Side-chain replacements in a minibinder against an arachnid PC-esterase domain protein

The binder covered a largely helical surface of PC-esterase domain-containing protein 1A-like, from Arachnida, where exposed aromatic and aliphatic side chains lay among charged ones. The starting design was a three-helix minibinder of 63 residues. All structures and binding effects were computed with a model, and none was measured.

Target sequence, possibly a single domain: MPLIFESAEVRNLLSSKRVVLMGCSNVRAIYKDLICVHQNNELISNEKLKQKMEDSSYGDNLVGHGKKHNGRDYREERLYRKYRTSISFYFLTRIYGEYVKRILADMTIGYAPDVIIVSSCLWDITRWGPNGVEEYKENLNRFFRDLNRKLPSTSLVIWLTAAPLAQDVRGGFLIPQLDFLKYSLRFHVLEANTFCRETADKYGIDVVDIHYHLRMFLEYRAEDGIHWLPEAVRLCTNLVLTHIALSWGFKEPSW

Starting binder: MTIPDRLLAMQLEVVEMIKEAKGDEEKMKKLQKILYELEEMWYDEFYTSPEFLRQLFGFEERR

Structure prediction before any mutation:
């Protein structure tokens, strides 16, 4: 079980740090919960978790976006600065490509992130054509190589495994042309997570296995079978913060 | 091959059978049930394996 962080402990852990989160809607949920707990001890509301492209959430700013749609070129960039902490979020529709290459290049300008929390899976394997899985495998290797080449060894990189899917997933993620994938999609996530664990290990990237932990909290999975309720999102936030605290030699908050 | 690797390979075979059964909803659903049984076995084997424990708790090598 992870440590349970109170707001003051989160602020102390992340004081003078630059944090970057990269991923899709489940990573955005963790980003929003992180900035919420950074400020107070309340759970993020389910309403706030469902918002996208809003101008501000918990005092952050929408600092980059494209057109409002659900396509492969969807963009959402957010920035939160309070209490000597900087937390950024970049929405990813794919783990690697020209967009992500630019994000990593921008990190070489000035102050490098102290920690990067990244995950990308379901969009990669379902939205990029018939060769999506093979391209995902190639792109993941490219991502870790580019990251290791560009970032200093002092930057902590954490890969999050993809969360477990319900048997029936809803909410428009599977378009009608891909409806046949519903019979095996849970396996494709499991297969992808296996590959990601092996590849992260190959490149010296830490893994926080939220798939393992969330499987024990399925009552907090939303009805769409993909997204998670505030309690499960906080579990993920605490798992990430626990890993950061242990990596930085930070004394446990509850001891 | 470890037992989790073998279970993953068995799941791959069931996925291929599902693709071959395309259009036969009852057969696809039956195969899906088998796939989920293999998934449960995979969870039991992998999440107790030395490989997982080293990956998750390899703190000595990464701190």
């Amino acid at each position: 079980m992870p440590l349970i962080f109170e707001s003051a402990e989160v602020r102390n852990l992340l004081s003078s740090k630059r944090v970057v989160l990269m991923g899709c809607s489940n990573v955005r949920a963790i980003y929003k919960d992180l900035i919420c707990v950074h400020q107070n001890n309340e759970l993020i509301s389910n309403e706030k978790l469902k918002q996208k492209m809003e101008d501000s959430s918990y005092g952050d700013n929408l600092v980059g976006h494209g057109k409002k749609h659900n396509g492969r070129d969807y963009r959402e960039e957010r920035l939160y600065r309070k209490y000597r902490t900087s937390i950024s979020f970049y929405f990813l529709t794919r783990i690697y490509g020209e967009y992500v290459k630019r994000i990593l290049a921008d990190m070489t300008i000035g102050y490098a992130p102290d920690v990067i929390i990244v995950s990308s899976c379901l969009w990669d394997i379902t939205r990029w054509g018939p060769n999506g899985v093979e391209e995902y495998k190639e792109n993941l290797n490219r991502f870790f190589r580019d990251l290791n080449r560009k970032l200093p060894s002092t930057s902590l990189v954490i890969w999050l495994t993809a969360a477990p899917l319900a048997q029936d997933v809803r909410g428009g993620f599977l378009i009608p042309q891909l409806d046949f994938l519903k019979y095996s999609l849970r396996f494709h996530v499991l297969e992808a997570n296996t590959f990601c664990r092996e590849t992260a290990d190959k490149y010296g990237i830490d893994v926080v296995d939220i798939h393992y932990h969330l499987r024990m909290f399925l009552e907090y999975r939303a009805e769409d079978g993909i997204h998670w309720l505030p309690e499960a999102v906080r579990l993920c936030t605490n798992l990430v913060l626990t890993h950061i605290a242990l990596s930085w030699g930070f004394k446990e908050p509850s001891w | 091959m470890t037992i989790p690797d073998r279970l993953l390979a068995m799941q791959l075979e069931v996925v291929e059978m599902i693709k071959e059964a395309k259009g036969d909803e009852e057969k696809m659903k039956k195969l899906q049930k088998i796939l989920y049984e293999l998934e449960e076995m995979w969870y039991d084997e992998f999440y107790t394996s030395p490989e997982f424990l080293r990956q998750l708790f390899g703190f000595e090598e990464r701190r």

Each round was compared with the parent, the best design up to that point. Below, all replacements are in the binder, and residues numbered above 63 belong to the target.

Round 1 tested L8E/M28Q/F46Y/Q55I. Leu8 had packed against target Phe187 and Thr194, Met28 against Tyr183, and Phe46 and Gln55 against Arg197, with Gln55 also hydrogen-bonding to its backbone. With these replacements, the binder was predicted to bind far less tightly. No reliable pose emerged. Placing a carboxylate against the nonpolar Phe187 ring may have been costly.

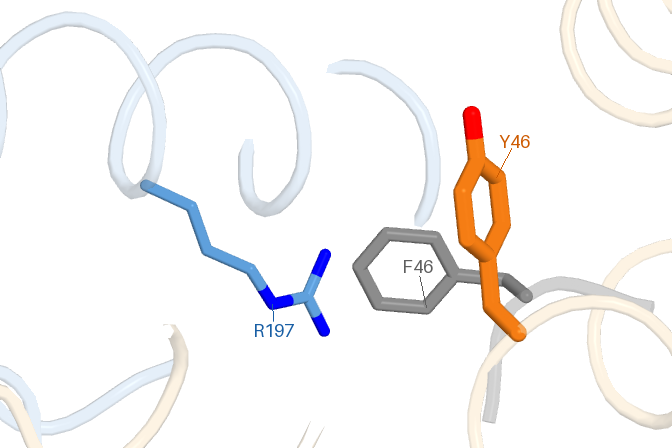
F46Y near target Arg197, overlaid on the parent pose, with the old side chain gray, the new one orange and target residues blue. The close-ups each come from a single predicted structure, whose polar contacts are dashed; the text counts only contacts that most of the models share.

Round 2 introduced L35I/E40K/Y43W/F52Y. Leu35 had contacted Ser184 and Phe187, Glu40 had paired with Arg215, and Phe52 had rested on Asp209 and Tyr212. Tyr43 had touched Leu190, Arg215 and His211, hydrogen-bonding to the last. The set greatly weakened predicted binding, and the binder could not be placed with confidence. Charge reversal beside Arg215 and loss of the tyrosine hydroxyl were both plausible causes.

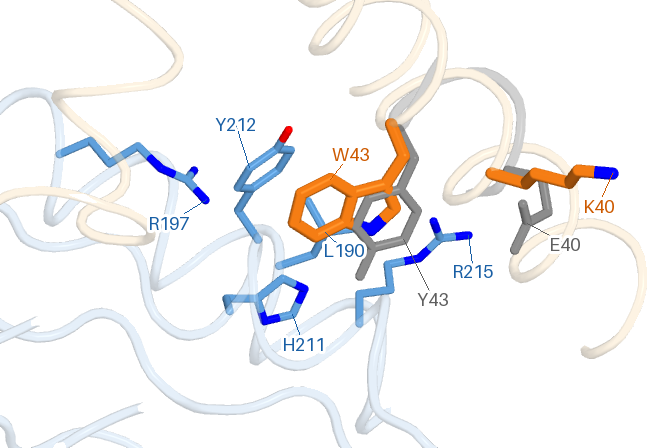
Y43W and E40K overlaid on the parent pose, near target Leu190, His211 and Arg215.

Round 3 made V15A/Y36W/F46Y. Val15 had touched Ser184 and Phe187, Tyr36 had touched Gln167 and Arg186, and Phe46 had lain against Arg197. Affinity was expected to increase, and this variant became the parent. Ala15 retained the Phe187 contact and Trp36 the Gln167 contact, while Tyr46 added a hydrogen bond to Arg197. Binder Lys22 and Lys29 also reached Phe180 and Tyr183. The added hydroxyl or a closer fit around the small alanine may have helped, but neither was isolated.

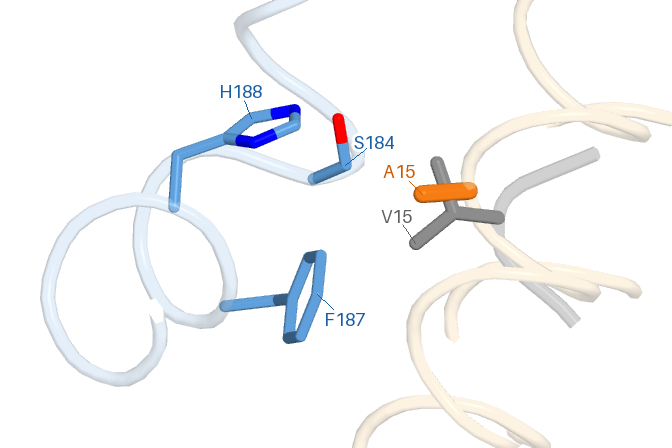
V15A beside target Ser184, Phe187 and His188.

Round 4 examined L12V/A15W/Y46Q. Leu12 and Ala15 had both packed on Phe187, and Tyr46 had bonded to Arg197. The replacements rendered the modelled binder less sticky toward the target. Val12 still touched Phe187 and Trp15 spread across Phe180, Leu181, Ser184, Phe187 and His188, but Gln46 made no lasting contact. Hydrogen bonds from binder Glu25 to Tyr183 and Tyr47 to Asp209 also disappeared. The broader packing apparently did not offset these losses.

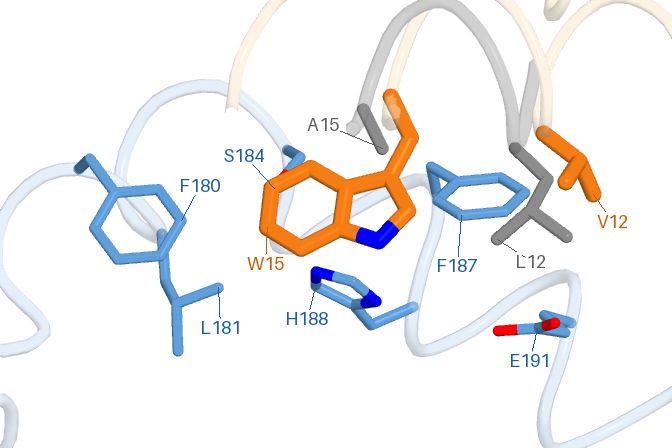
A15W and L12V near target Phe180, Ser184, Phe187 and His188.

Round 5 tested K19M/Q32V/E39L. Lys19 had rested on Phe180, Gln32 had packed on Tyr183 and bonded to its backbone, and Glu39 had paired with Arg186 while touching Leu190. With these changes, the binder appeared in the model to bind far less tightly. It adopted another pose, with Met19 on Phe180 and Tyr183, Val32 on Pro130 and Phe180, and Leu39 only grazing the target. The two lost polar interactions may have helped hold the second helix in register.

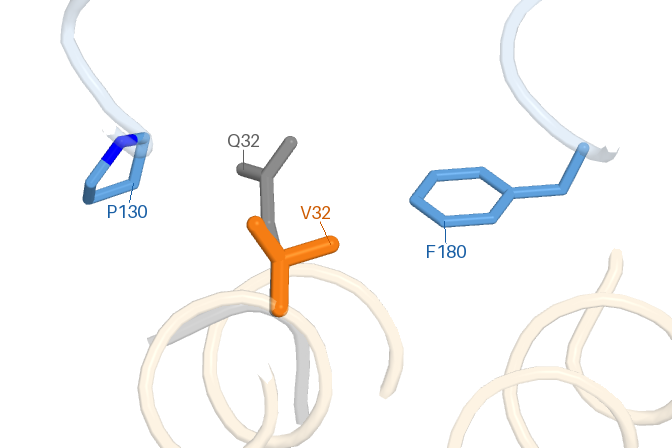
Q32V near target Pro130 and Phe180, with the parent overlaid on the variant's pose.

Round 6 introduced A15I/E40Y/W42L, where the parent had Ala15 on Phe187, Glu40 paired with Arg215 and Trp42 on Leu190. The combination sharply weakened computed binding and left no dependable pose. Crowding by the branched isoleucine, loss of the charge pair or reduced cover over Leu190 could each have contributed.

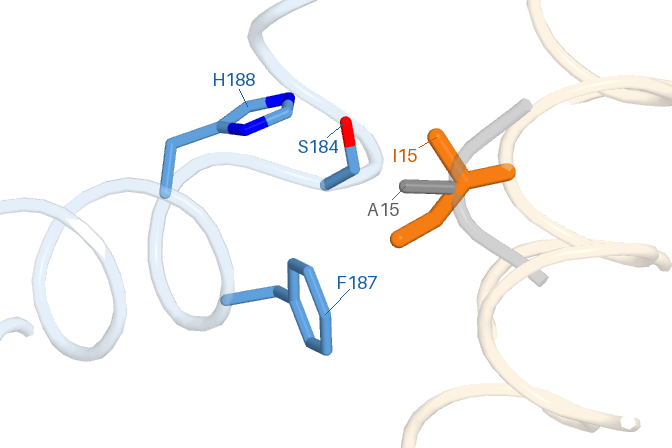
A15I beside target Ser184, Phe187 and His188.

Round 7 made Q11L/L12Q/K22R/F52H. Gln11 and Leu12 had contacted Phe187, Lys22 had touched Phe180, and Phe52 had touched Tyr212. Affinity was predicted to stay about the same, and the parent was retained. All four contacts persisted. Leu11 also reached Leu190, Gln12 hydrogen-bonded to Glu191, and Arg22 engaged Asp179 and the Pro176 backbone. These gains may have been balanced by loss of the salt bridge from binder Glu39 to Arg186 and of Leu8 packing on Thr194.

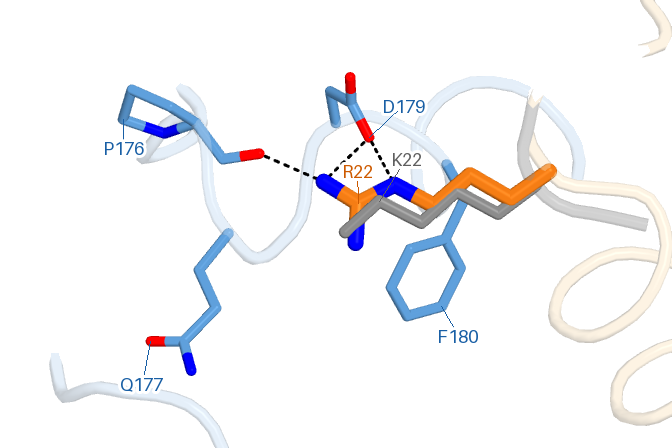
K22R near target Pro176, Asp179 and Phe180.

Round 8 examined Q11V/E25M/L35M/R63E. Gln11 had touched Phe187, Glu25 had hydrogen-bonded to Tyr183, Leu35 had packed on Ser184 and Phe187, and Arg63 had lain on Leu246. The set made the binder far less sticky in the prediction. Without a credible pose the cause remained uncertain, although altering two neighbors of Phe187 together may have spoiled the fit around its ring.

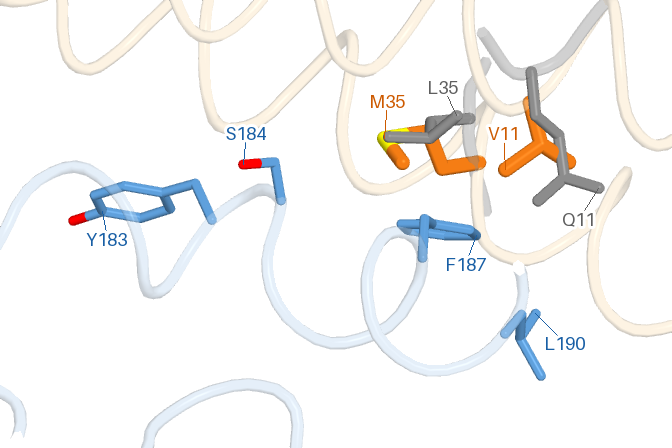
L35M and Q11V near target Ser184, Phe187 and Leu190.

Round 9 tested Q11R/L12T/L35F/Y43W. The first three positions had all packed on Phe187, and Tyr43 had spanned Leu190, His211 and Arg215. With these replacements, the binder was predicted to bind much less tightly, and its position was unresolved. As in round 2, Leu35 and Tyr43 had changed together, suggesting that at least one needed its original shape.

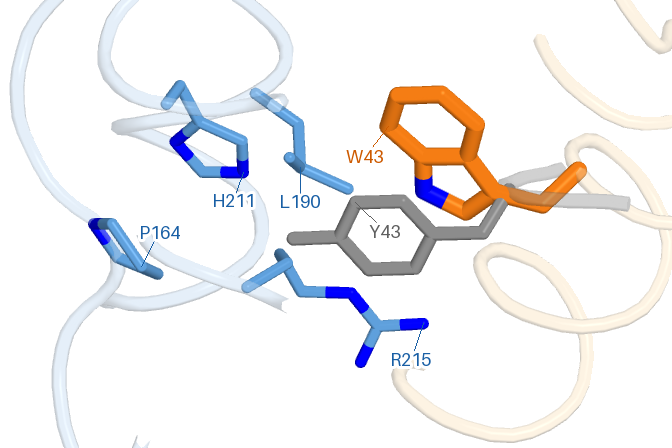
Y43W overlaid on the parent pose, among target Pro164, Leu190, His211 and Arg215.

Round 10 introduced E40F/Y47W/R63H. Glu40 had paired with Arg215, Tyr47 had packed on Asp209 and Tyr212 and hydrogen-bonded to the aspartate, and Arg63 had touched Leu246. These changes greatly weakened predicted binding. Phe40 made no stable contact, Trp47 lay on Tyr212 and Arg215 without the Asp209 bond, and His63 engaged Leu246 and Ser247. Larger rings were probably poor substitutes for the two polar interactions.

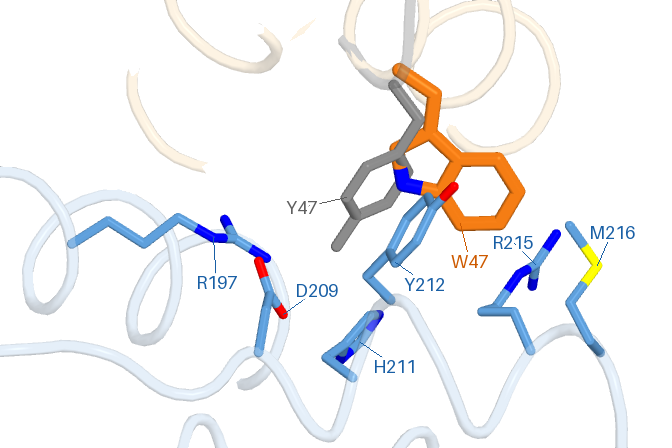
Y47W near target Asp209, Tyr212 and Arg215.

Round 11 made L12K/R54K/G58K/E61F. Leu12 had packed on Phe187, whereas the other three residues had no persistent target contact. Affinity was expected to rise, and the variant became the new parent. Lys12 kept the Phe187 contact and formed a salt bridge with Glu191, despite the nearby positive charge of Lys137. Lys54 stayed clear of the target, Lys58 brushed Asp201, and Phe61 brushed Leu246 and target Met1. Binder Phe59 gained packing on Asp206 and Val207 and a backbone hydrogen bond to His243. Lysine plausibly suited position 12 by combining a nonpolar stem with a charged tip, though better seating of the third helix may also have contributed.

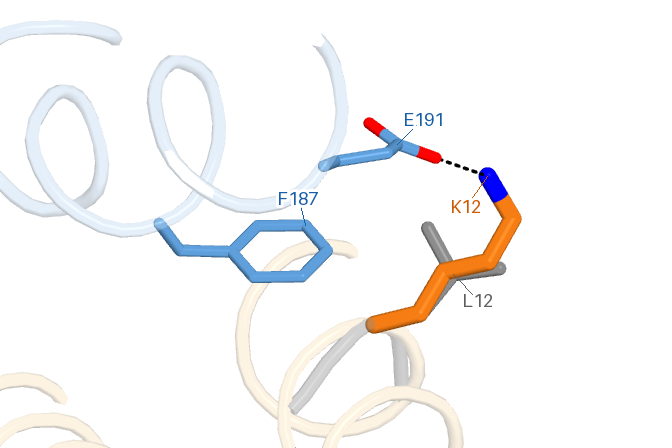
L12K beside target Phe187 and Glu191.

Round 12 examined K12F/K19D/E39D/E60A. Lys12 had engaged Phe187 and Glu191, Lys19 had touched Phe180, Glu39 had engaged Arg186 and Leu190, and Glu60 had hydrogen-bonded to His213 and the Asp209 backbone. The replacements rendered the modelled binder much less sticky. Phe12 kept only Phe187, Asp19 skimmed Phe180 and Leu181, and Ala60 lost contact. Asp39 paired with both Arg186 and Arg215 but left Leu190. The extra charge pair apparently could not make up for the lost packing and the broken Glu191 bridge.

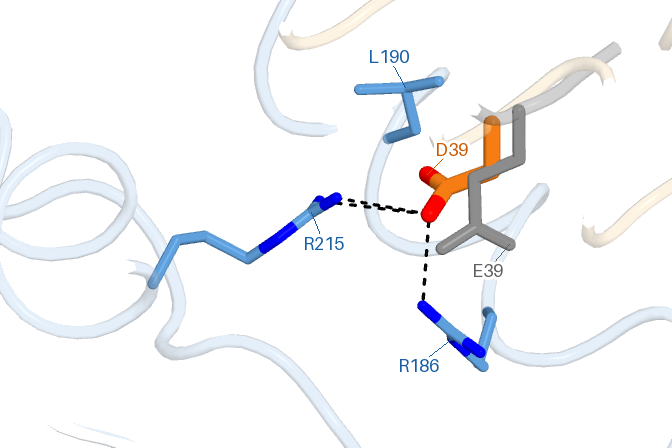
E39D near target Arg186, Leu190 and Arg215.

Round 13 tested L8Y/Q55I/E60G. Leu8 had contacted Phe187 and Thr194, Gln55 had touched Arg197, and Glu60 had bonded to Asp209 and His213. With these changes, the binder was predicted to bind about as tightly, so the parent stayed. Tyr8 covered Phe187, Leu190 and Glu191, Ile55 added Val207, and Gly60 made no regular contact. The new packing may have compensated for lost hydrogen bonds, including those of binder Tyr46 and Tyr47. The Glu60 contacts thus seemed dispensable here.

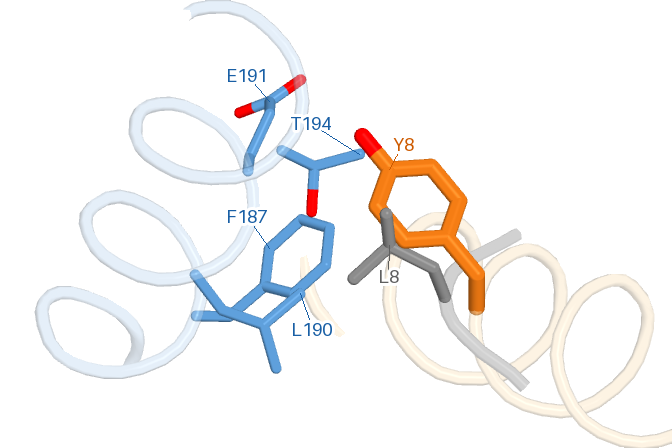
L8Y near target Phe187, Leu190, Glu191 and Thr194.

Round 14 introduced I3A/K12R/Q55R. Ile3 had made no consistent contact, Lys12 had engaged Phe187 and Glu191, and Gln55 had rested on Arg197. The set had little effect on predicted binding and was not carried forward. Ala3 remained off the target, and Arg12 reproduced both lysine interactions, suggesting that either long cation served. Arg55 kept Arg197 and added a salt bridge to Asp201 without evident benefit.

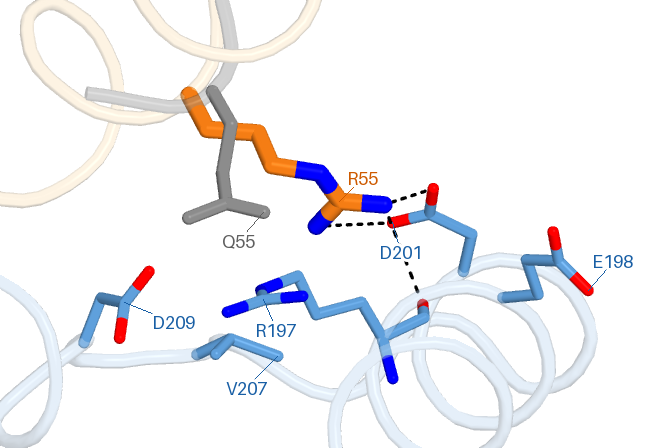
Q55R near target Arg197 and Asp201.

Round 15 made A15K/M28S/E60Y. Ala15 had packed on Phe187, Met28 on Tyr183, and Glu60 had bonded to Asp209 and His213. Affinity was expected to fall steeply. The binder shifted to a different pose, in which Lys15 engaged Gln167 and Asp168 while Ser28 and Tyr60 made no firm contact. A long, charged side chain probably fitted poorly in the space alanine had occupied, and serine may have been too short to reach Tyr183.

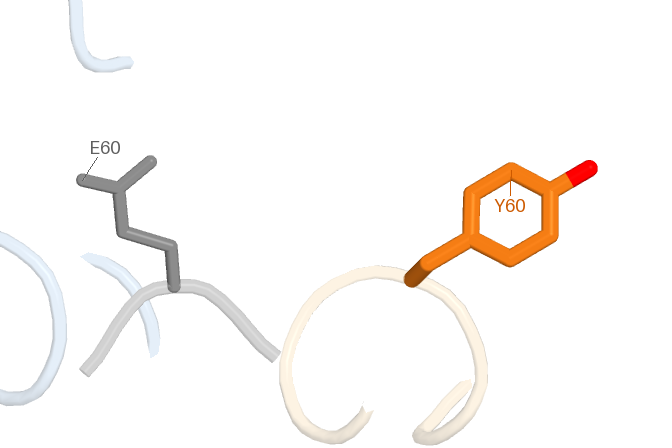
E60Y, with the parent overlaid on the variant's pose and no target residue close enough to be drawn.

Round 16 examined M28Q/Q55I/F59M. Met28 had touched Tyr183, Gln55 had touched Arg197, and Phe59 had packed on Asp206, Val207 and His243. The replacements left the modelled binder about as sticky as the parent, which was retained. Gln28 kept Tyr183, Ile55 added Val207, and Met59 moved onto Val208 and Asp209 while preserving the backbone bond to His243. Since M28Q and Q55I were tolerated here and F46Y in round 3, L8E became the likeliest cause of the round 1 loss.

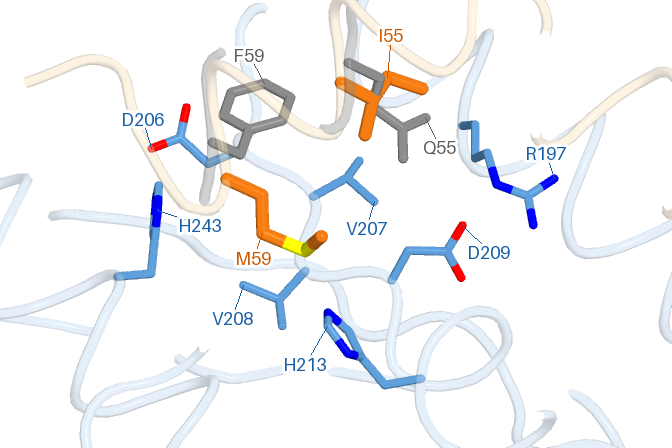
F59M and Q55I near target Arg197, Val207, Val208, Asp209 and His243.

The best design overall came from round 11 and carried L12K/V15A/Y36W/F46Y/R54K/G58K/E61F. It was predicted to bind far better than the start, with a confidently modelled interface.

Final binder: MTIPDRLLAMQKEVAEMIKEAKGDEEKMKKLQKILWELEEMWYDEYYTSPEFLKQLFKFEFRR

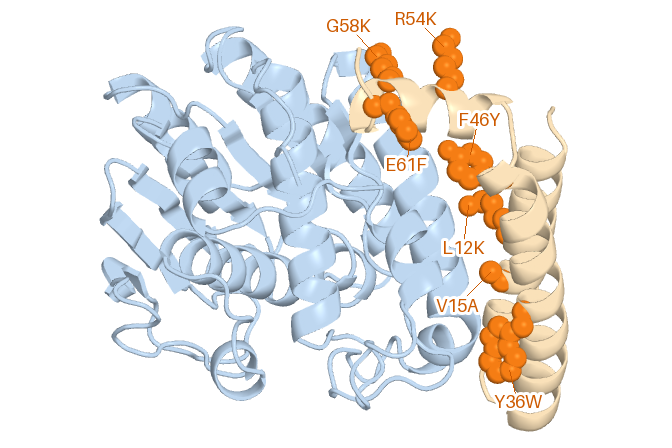
The final complex, with the target pale blue, the binder pale orange and side chains that differ from the start as orange spheres.

Because replacements were always made in groups, preferences at single positions remained inferences. The predictions favored enclosing target Phe187 with an uncharged, bulky residue at binder position 8, alanine at 15, leucine at 35, and lysine or arginine at 12, where the charge also reached Glu191. Along the second helix, they favored Gln32 against Tyr183, Glu39 between Arg186 and Leu190, Trp42 over Leu190, and tyrosines at 43, 46 and 47, whose hydroxyls could bond to His211, Arg197 and Asp209. Positions 52, 55 and 59 accepted more varied side chains.

The predictions argued against a negative charge at position 8, bulky residues at 15, tryptophan at 43 or 47, and nonpolar replacements at 32 and 39. Every variant that replaced Glu40 also fared much worse, although its Arg215 salt bridge was not among the final design's contacts. Overall, the modelled surface favored close nonpolar packing combined with well-placed polar groups, and added bulk or extra salt bridges were no guarantee of tighter predicted binding.